# Fitting a minibinder to an ArsR-type domain

The surface this binder covers on its target, a bacterial HTH arsR-type domain-containing protein, is largely helical, with leucines and other nonpolar residues bordered by polar and charged ones. The binder has 74 residues and three helices. All structures and outcomes here come from computation, with no experimental test.

Target sequence: MDSSHAVRALSALSQETRLAVFRLLVRAGSEGLAAGRIAEALGVALPTLSFHLKELAQAGLVTSRAQSRFVIYTADYDQMSALLGFLTENCCRGIAAADPATDACCEPVGACEGTPS

Starting binder: SEEEKEFILKEYKKKEAFIRKILRENNASEEIMKDILELLIEVAAILIKYKGGPKPYEALRLAFKIMYELAQKQ

Backbone model:
């Protein structure tokens, strides 16, 4: 993920309703939620919610699928993983310095020898 | 240890400043800034559970927790 993509993602989250929508979808997990359920949970009118879901999807934070007569929205975990990696680039060094026994790796290739267990 | 601590805080302040700059450009409140950092901590914790708990995700969660604390000292 490059910086322009990260800027678009953070910009999409910089609105109270969009942030609340995304948080709800993160907590819903891979099952996701239909737009009607999201609207009920947040007390937001469906046209307003549809606009916010479109903004989140354009930023790559949300995906959707058809299920019967409903559209189900989910948070995109791969995009979230990429965003977290971008935002913490070069920060894992601080964790290693605070606890040298921790094998945290944010260094370039060749500096990391451990694989995740 | 004090020198390493200063270096670490400087790196985290750079990332906090980046996020804060973007939020200001979108006219987001300081409360939204803190809410976003809390969300990123939660996302990191979910990825640890969902992906089987690899150490890189634990490091990410700690990093965002530090950034959250820096944001509160604005």

Each trial mutates the baseline, the best design so far. Mutated residues belong to the binder, and the partners they touch belong to the target.

## Helix 2 and the surface around target Ser14

Trial 1. Ile36 packs against target Leu13 and Leu19. Would I36R bind better or worse than the baseline?

Prediction: Far worse. No reliable pose emerges, probably because a long, charged side chain suits this leucine patch poorly. The baseline stays.

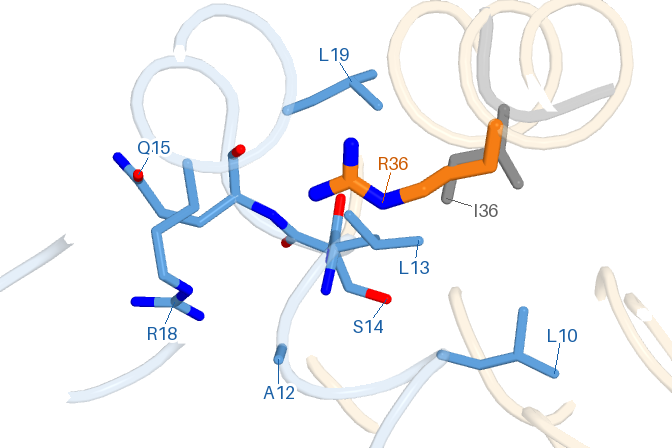
I36R overlaid on the earlier pose near target Leu13 and Leu19, with the old side chain gray, the new one orange and target residues blue. Only one of the repeated predictions is pictured each time, with dashes for its possible hydrogen bonds; the text counts only contacts that most of the models share.

Trial 2. Asn26, in helix 1, hydrogen-bonds to target Ser11 and touches Ser14, while Ile46 rests on Val26. Is N26E with I46M worth ordering over the baseline?

Prediction: Binding is about the same, so neither is kept. Glu26 preserves the serine contacts and Met46 adds target Tyr77, while binder Glu42 loses its packing on Arg27. Both sites seem to tolerate these longer side chains.

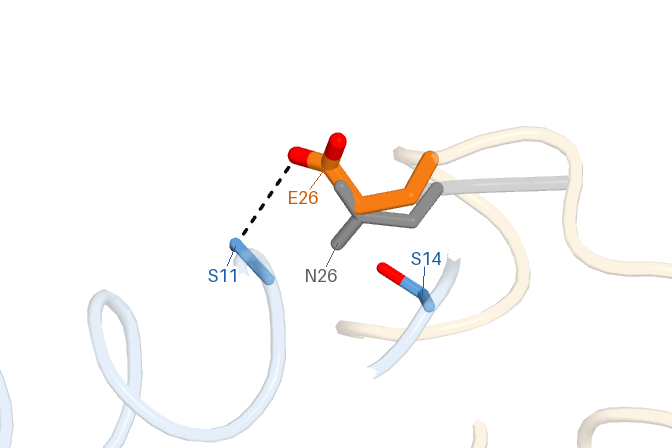
N26E beside target Ser11 and Ser14.

Trial 3. Ile36 lies on the leucine patch; in helix 3, Leu60 contacts target Leu84 and Thr88, and Met67 grazes Leu87 and Cys91. Do I36E, L60I and M67L make a better binder?

Prediction: No, a far worse one, with no dependable pose, and all are dropped. Charge at position 36 is again a suspect, though its effect cannot be separated from the others.

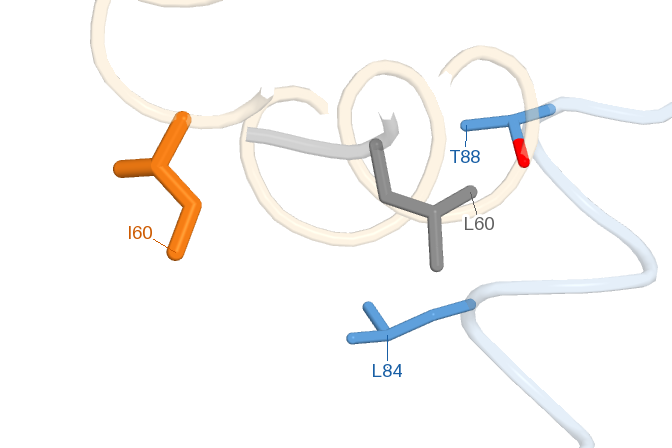
L60I overlaid on the earlier pose near target Leu84 and Thr88.

Trial 4. Ile32 packs against target Ser14. Should I32R bind worse than the baseline?

Prediction: No, about the same, and Ile32 stays. Arginine hydrogen-bonds to the Ser14 backbone and reaches Glu16. These polar surroundings probably accommodate a charge that the leucine patch does not.

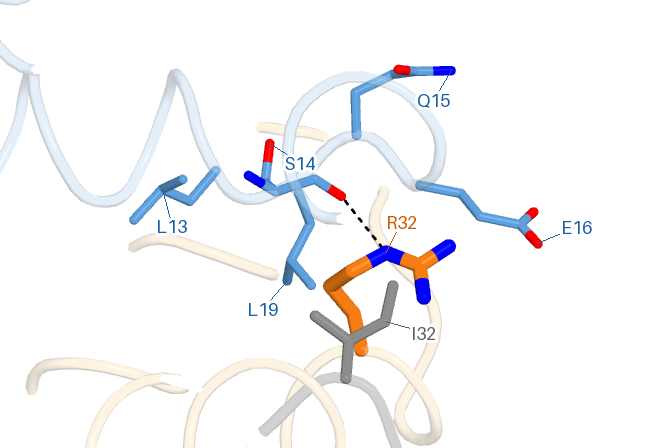
I32R near target Ser14 and Glu16.

Trial 5. Ile32 meets target Ser14, Ile36 meets Leu13 and Leu19, and Leu47 meets Tyr77 and Ser81. What do I32K, I36K and L47W do to binding?

Prediction: It becomes far weaker, and the set is discarded. The complex cannot be placed reliably. Every charged residue tried at 36 has now accompanied a large loss, although the bulky tryptophan or Lys32 could contribute here.

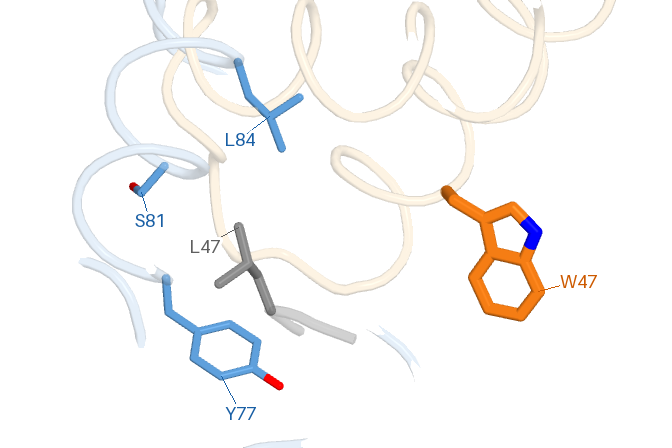
L47W overlaid on the earlier pose near target Tyr77, Ser81 and Leu84.

Trial 6. Ile32 still sits against target Ser14. Would I32Q bind better or worse?

Prediction: Worse, with an uncertain pose, so isoleucine remains. Polarity alone cannot be the reason, since arginine is tolerated here, and the contacts offer no explanation.

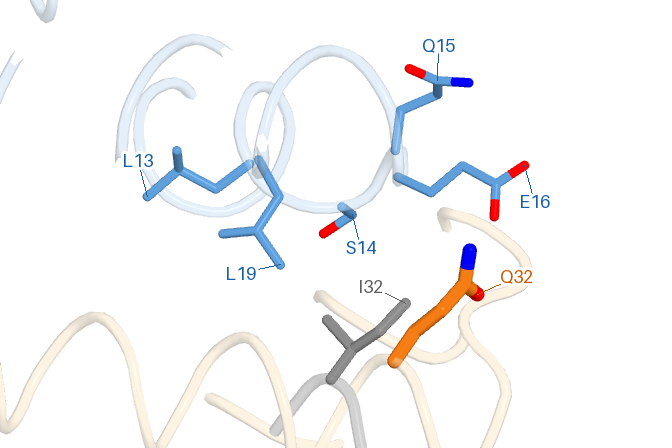
I32Q near target Ser14 and Glu16.

## Helix 1 and the region around target Cys91

Trial 7. Tyr12 packs against target Cys91 and hydrogen-bonds to its backbone. If we order Y12I, should we expect binding to rise or fall?

Prediction: It rises, and Y12I joins the baseline. Ile12 only brushes Cys91; elsewhere, binder Leu39 gains target Val26 and binder Leu40 loses Leu84. The hydrogen bond appears dispensable. A smaller side chain may let the helices settle better, but the contacts do not establish that.

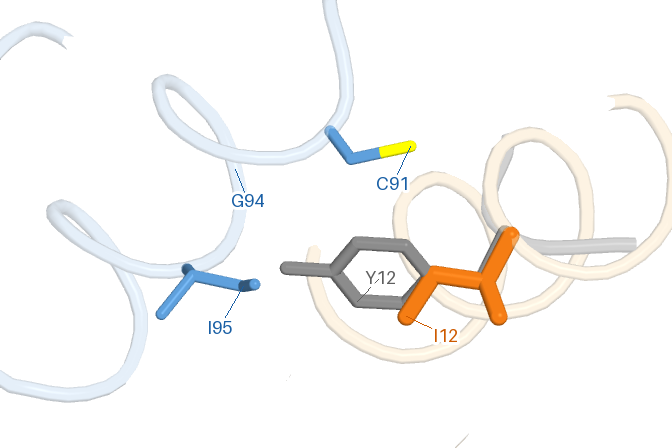
Y12I near target Cys91, Gly94 and Ile95.

Trial 8. Lys5 has no steady partner, Glu11 packs on target Asn90, and Lys51, in helix 2, grazes Asp78. Is the variant with K5R, E11Q and K51R the better binder?

Prediction: No, it is far worse and is dropped. These chemically mild mutations leave no trustworthy pose, and this trial cannot tell which is responsible.

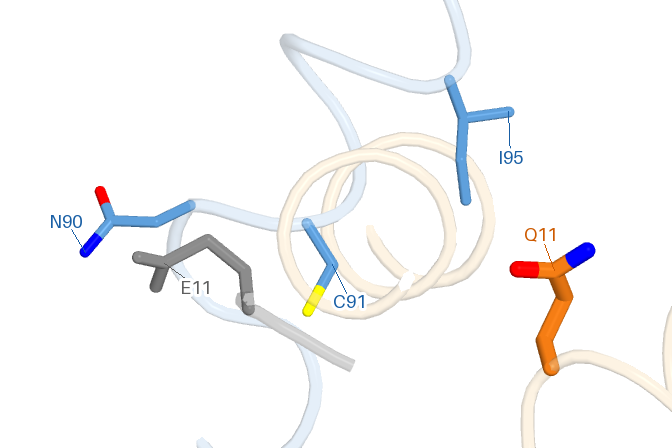
E11Q overlaid on the earlier pose near target Asn90 and Cys91.

Trial 9. Lys5 makes no lasting target contact. Should K5R alone bind worse than the baseline?

Prediction: Yes, far worse, again without a reliable pose, so Lys5 stays. The contacts do not explain it. K5R could account for the previous loss by itself, leaving E11Q and K51R unjudged.

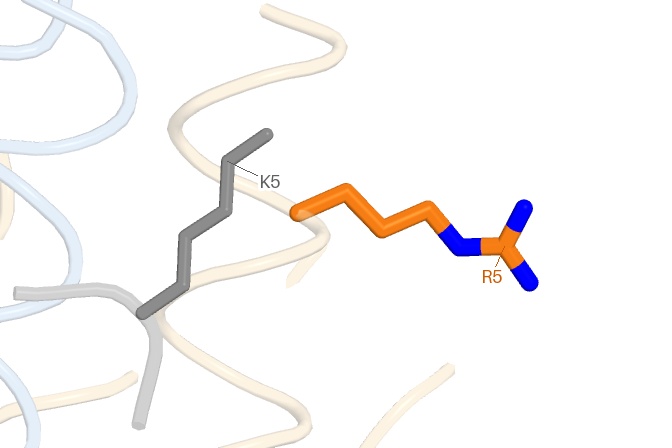
K5R overlaid on the earlier pose, with no target residue close enough to draw.

Trial 10. Phe7 grazes target Asn90, Ile8 has no steady contact in this baseline, and Ile32 touches Ser14 and Glu16. What follows from F7Y, I8S and I32T?

Prediction: Binding strengthens, and all three are carried forward. Tyr7 packs on target Asn90 and Arg93, Ser8 touches Cys91 and hydrogen-bonds to the Arg93 backbone, and Thr32 keeps Ser14. A small hydroxyl side chain plausibly suits accessible backbone, but the credit belongs to the group.

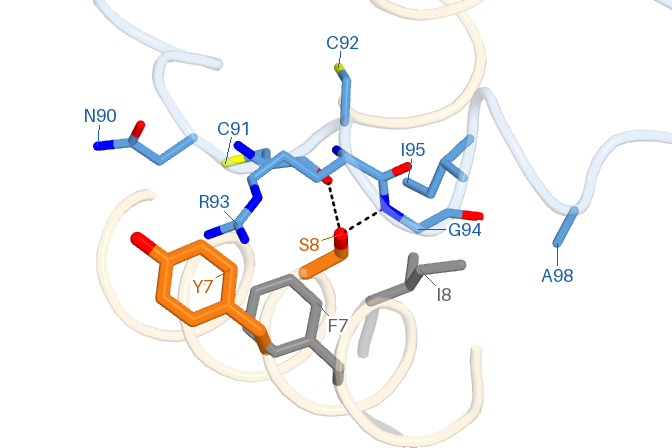
I8S and F7Y near target Asn90, Cys91 and Arg93.

Trial 11. Tyr7 and Ser8 hold those new contacts, and Leu23 packs on target Leu10. Would Y7N, S8W and L23Q together bind better or worse?

Prediction: Far worse, and the baseline stands. Asn7 has no steady partner, and Gln23 trades Leu10 for a hydrogen bond to Ser14. Trp8 bonds to the Cys91 backbone and packs on Cys91, Gly94 and Ile95. The lost packing at 7 and 23 may outweigh these additions, or the tryptophan may fit poorly.

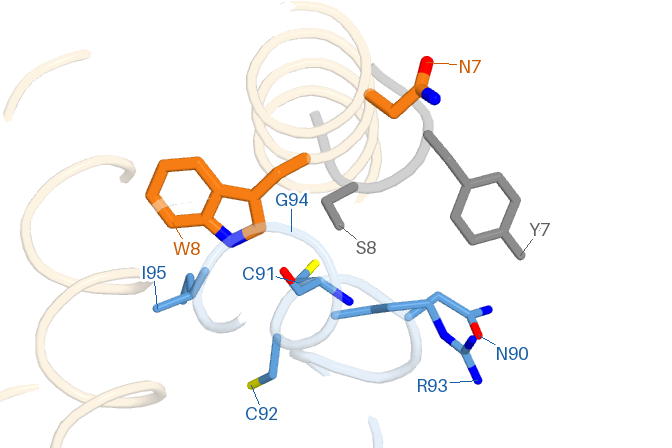
S8W and Y7N near target Asn90, Cys91, Gly94 and Ile95.

## Helices 2 and 3 along target Tyr77 to Thr88

Trial 12. Glu4, in helix 1, brushes target Arg93 and Gly94, Asp35 has a backbone hydrogen bond with Arg23, and Ile46 grazes Val26 and Tyr77. Is a variant with E4S, D35I and I46L worth ordering?

Prediction: No, binding drops, and none is kept. Ile35 packs on target Leu19 and Arg23, and Leu46 on Val26 and Tyr77, but Ser4 loses contact and the pose shifts. Binder Tyr7 moves to Thr88, and Ser8 loses its Arg93 bond. Local packing may come at the expense of helix 1.

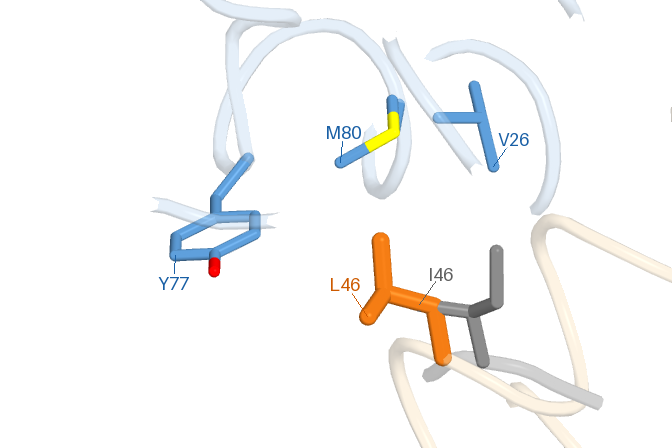
I46L near target Val26, Tyr77 and Met80, with the old binder overlaid on the new pose.

Trial 13. Glu4 is barely engaged, Val43 packs on target Val26, Met80 and Leu84, and Leu47 on Tyr77 and Ser81. Do E4D, V43T and L47M give a better binder?

Prediction: No, a worse one, which is set aside. Asp4 forms a salt bridge with target Arg93, but Thr43 retains only Met80, and Met47 trades Tyr77 for Leu84. Replacing a valine methyl with a hydroxyl in nonpolar surroundings is a plausible cost, though it is not isolated.

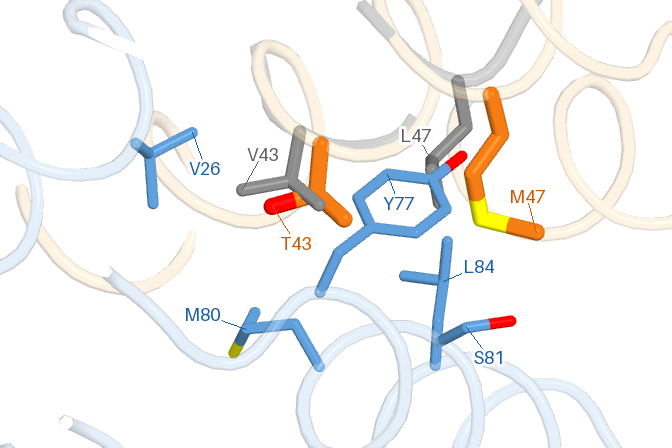
L47M and V43T near target Val26, Tyr77, Met80 and Leu84.

Trial 14. Glu3 and Glu58 lack steady partners, and Leu60 packs on target Thr88. Should E3S, E58R and L60Q together bind worse?

Prediction: No, far better, and all three enter the baseline. Arg58 reaches target Thr102 and Asp103 and hydrogen-bonds to the Ala104 backbone. Gln60 packs on Leu84 and Thr88 and hydrogen-bonds to Thr88, while Ser3 stays unengaged. A positive charge probably suits this acidic loop, and glutamine offers both packing and an amide, but their separate shares are unknown.

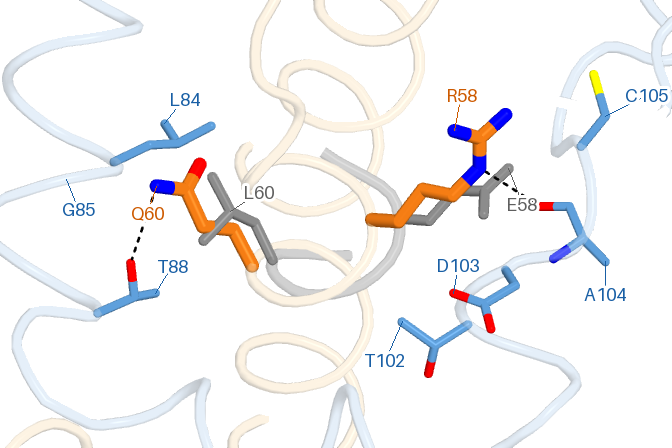
L60Q and E58R near target Leu84, Thr88, Thr102 and Asp103.

Trial 15. Lys51 now forms a salt bridge with target Asp78. What does K51A do to binding?

Prediction: It is essentially unchanged, and Lys51 is retained. Alanine makes no steady contact, while binder Tyr57 gains target Ser81 and binder Ala63 gains Thr88. The bridge may be worth little because water competes for both charges.

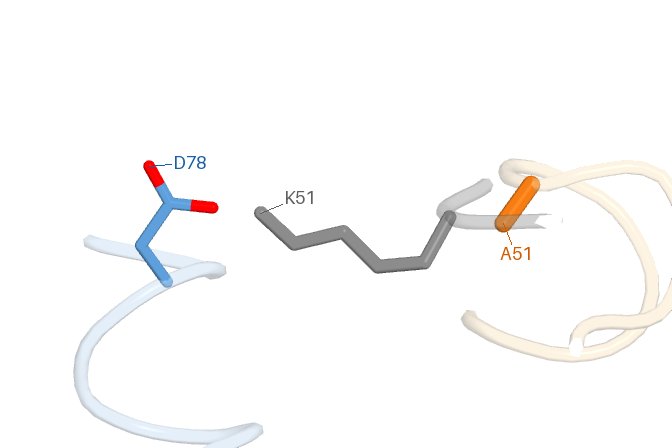
K51A near target Asp78.

## The target's leucine patches

Trial 16. Lys15, in helix 1, packs on target Leu87 and Cys91 and hydrogen-bonds to the Phe86 backbone. Would K15L bind better or worse?

Prediction: Far worse, so lysine stays. Leucine keeps the packing but cannot make that hydrogen bond. The pose shifts, binder Tyr7 leaves Asn90, and binder Ser8 loses bonds to the Cys91 and Gly94 backbone. The lysine's amino group probably helps hold helix 1 in place.

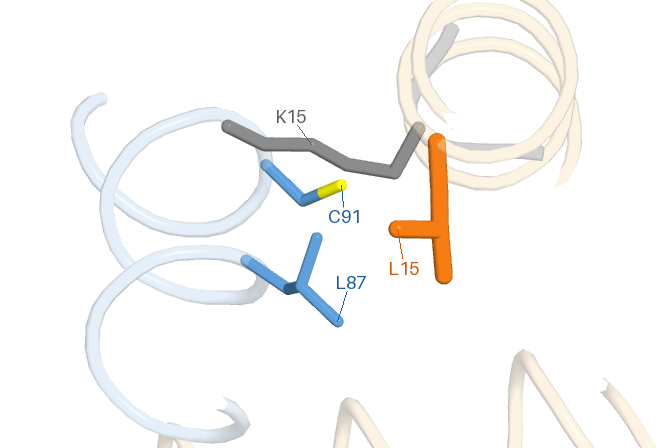
K15L near target Leu87 and Cys91, with the old binder overlaid on the new pose.

Trial 17. Lys21 has no steady partner, and Ile36 packs on target Leu13 and Leu19. Is K21R with I36V worth ordering?

Prediction: Yes, binding improves, and both are kept. Val36 holds both leucines, Arg21 remains unengaged, and binder Tyr57 gains target Ser81. Valine preserves the nonpolar character that the charged replacements lack, but the contacts do not show which mutation brings the gain.

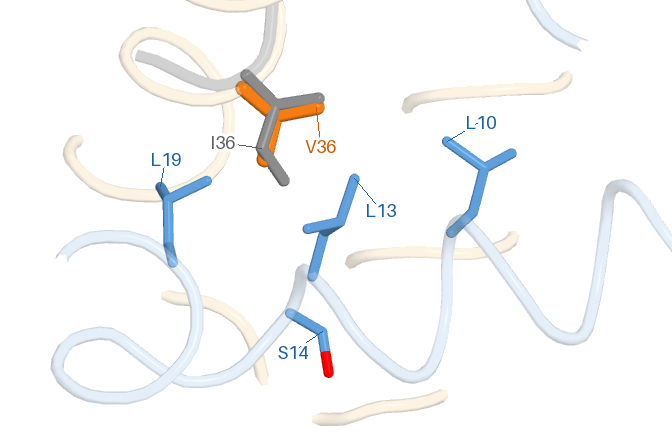
I36V near target Leu13 and Leu19.

## What this target wants

The best design carries E3S, F7Y, I8S, Y12I, K21R, I32T, I36V, E58R and L60Q. It has a confidently modelled interface and is predicted to bind far better than the start.

Final binder: SESEKEYSLKEIKKKEAFIRRILRENNASEETMKDVLELLIEVAAILIKYKGGPKPYRAQRLAFKIMYELAQKQ

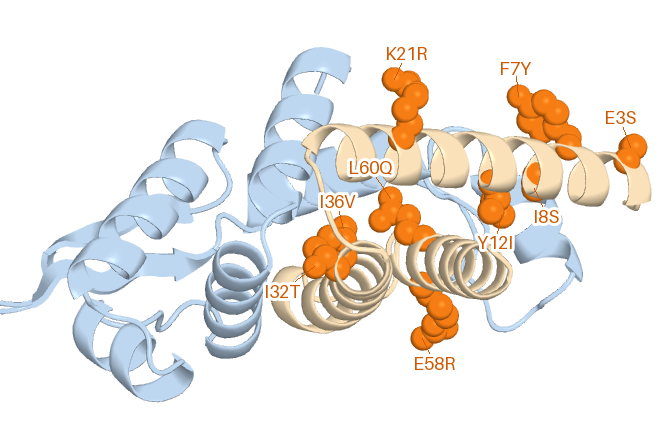
The final complex, with the target pale blue, the binder pale orange and side chains that differ from the start as orange spheres.

The predictions favor a nonpolar center: a compact aliphatic residue at binder position 36 against target Leu13 and Leu19, Leu23 against Leu10, and Val43 against Val26, Met80 and Leu84. Binder Phe18, Ile19, Ile22, Leu39 and Phe64 also pack on the target's nonpolar surface, though no trial varies them.

Around that center, they favor side chains that combine packing with hydrogen bonding. Binder Lys15 has the clearest support, reaching the target's Phe86 backbone. Tyr7 with Ser8 near target Asn90 to Gly94, and Arg58 with Gln60 toward Thr88 and the loop beyond, are supported as parts of groups. Position 12 does better with isoleucine than tyrosine, and the Lys51 salt bridge appears optional.

The predictions argue against charge at 36, leucine at 15 and, for unexplained reasons, arginine at 5 and glutamine at 32. They also give no reason to chase new contacts when doing so disturbs the existing packing or the position of helix 1.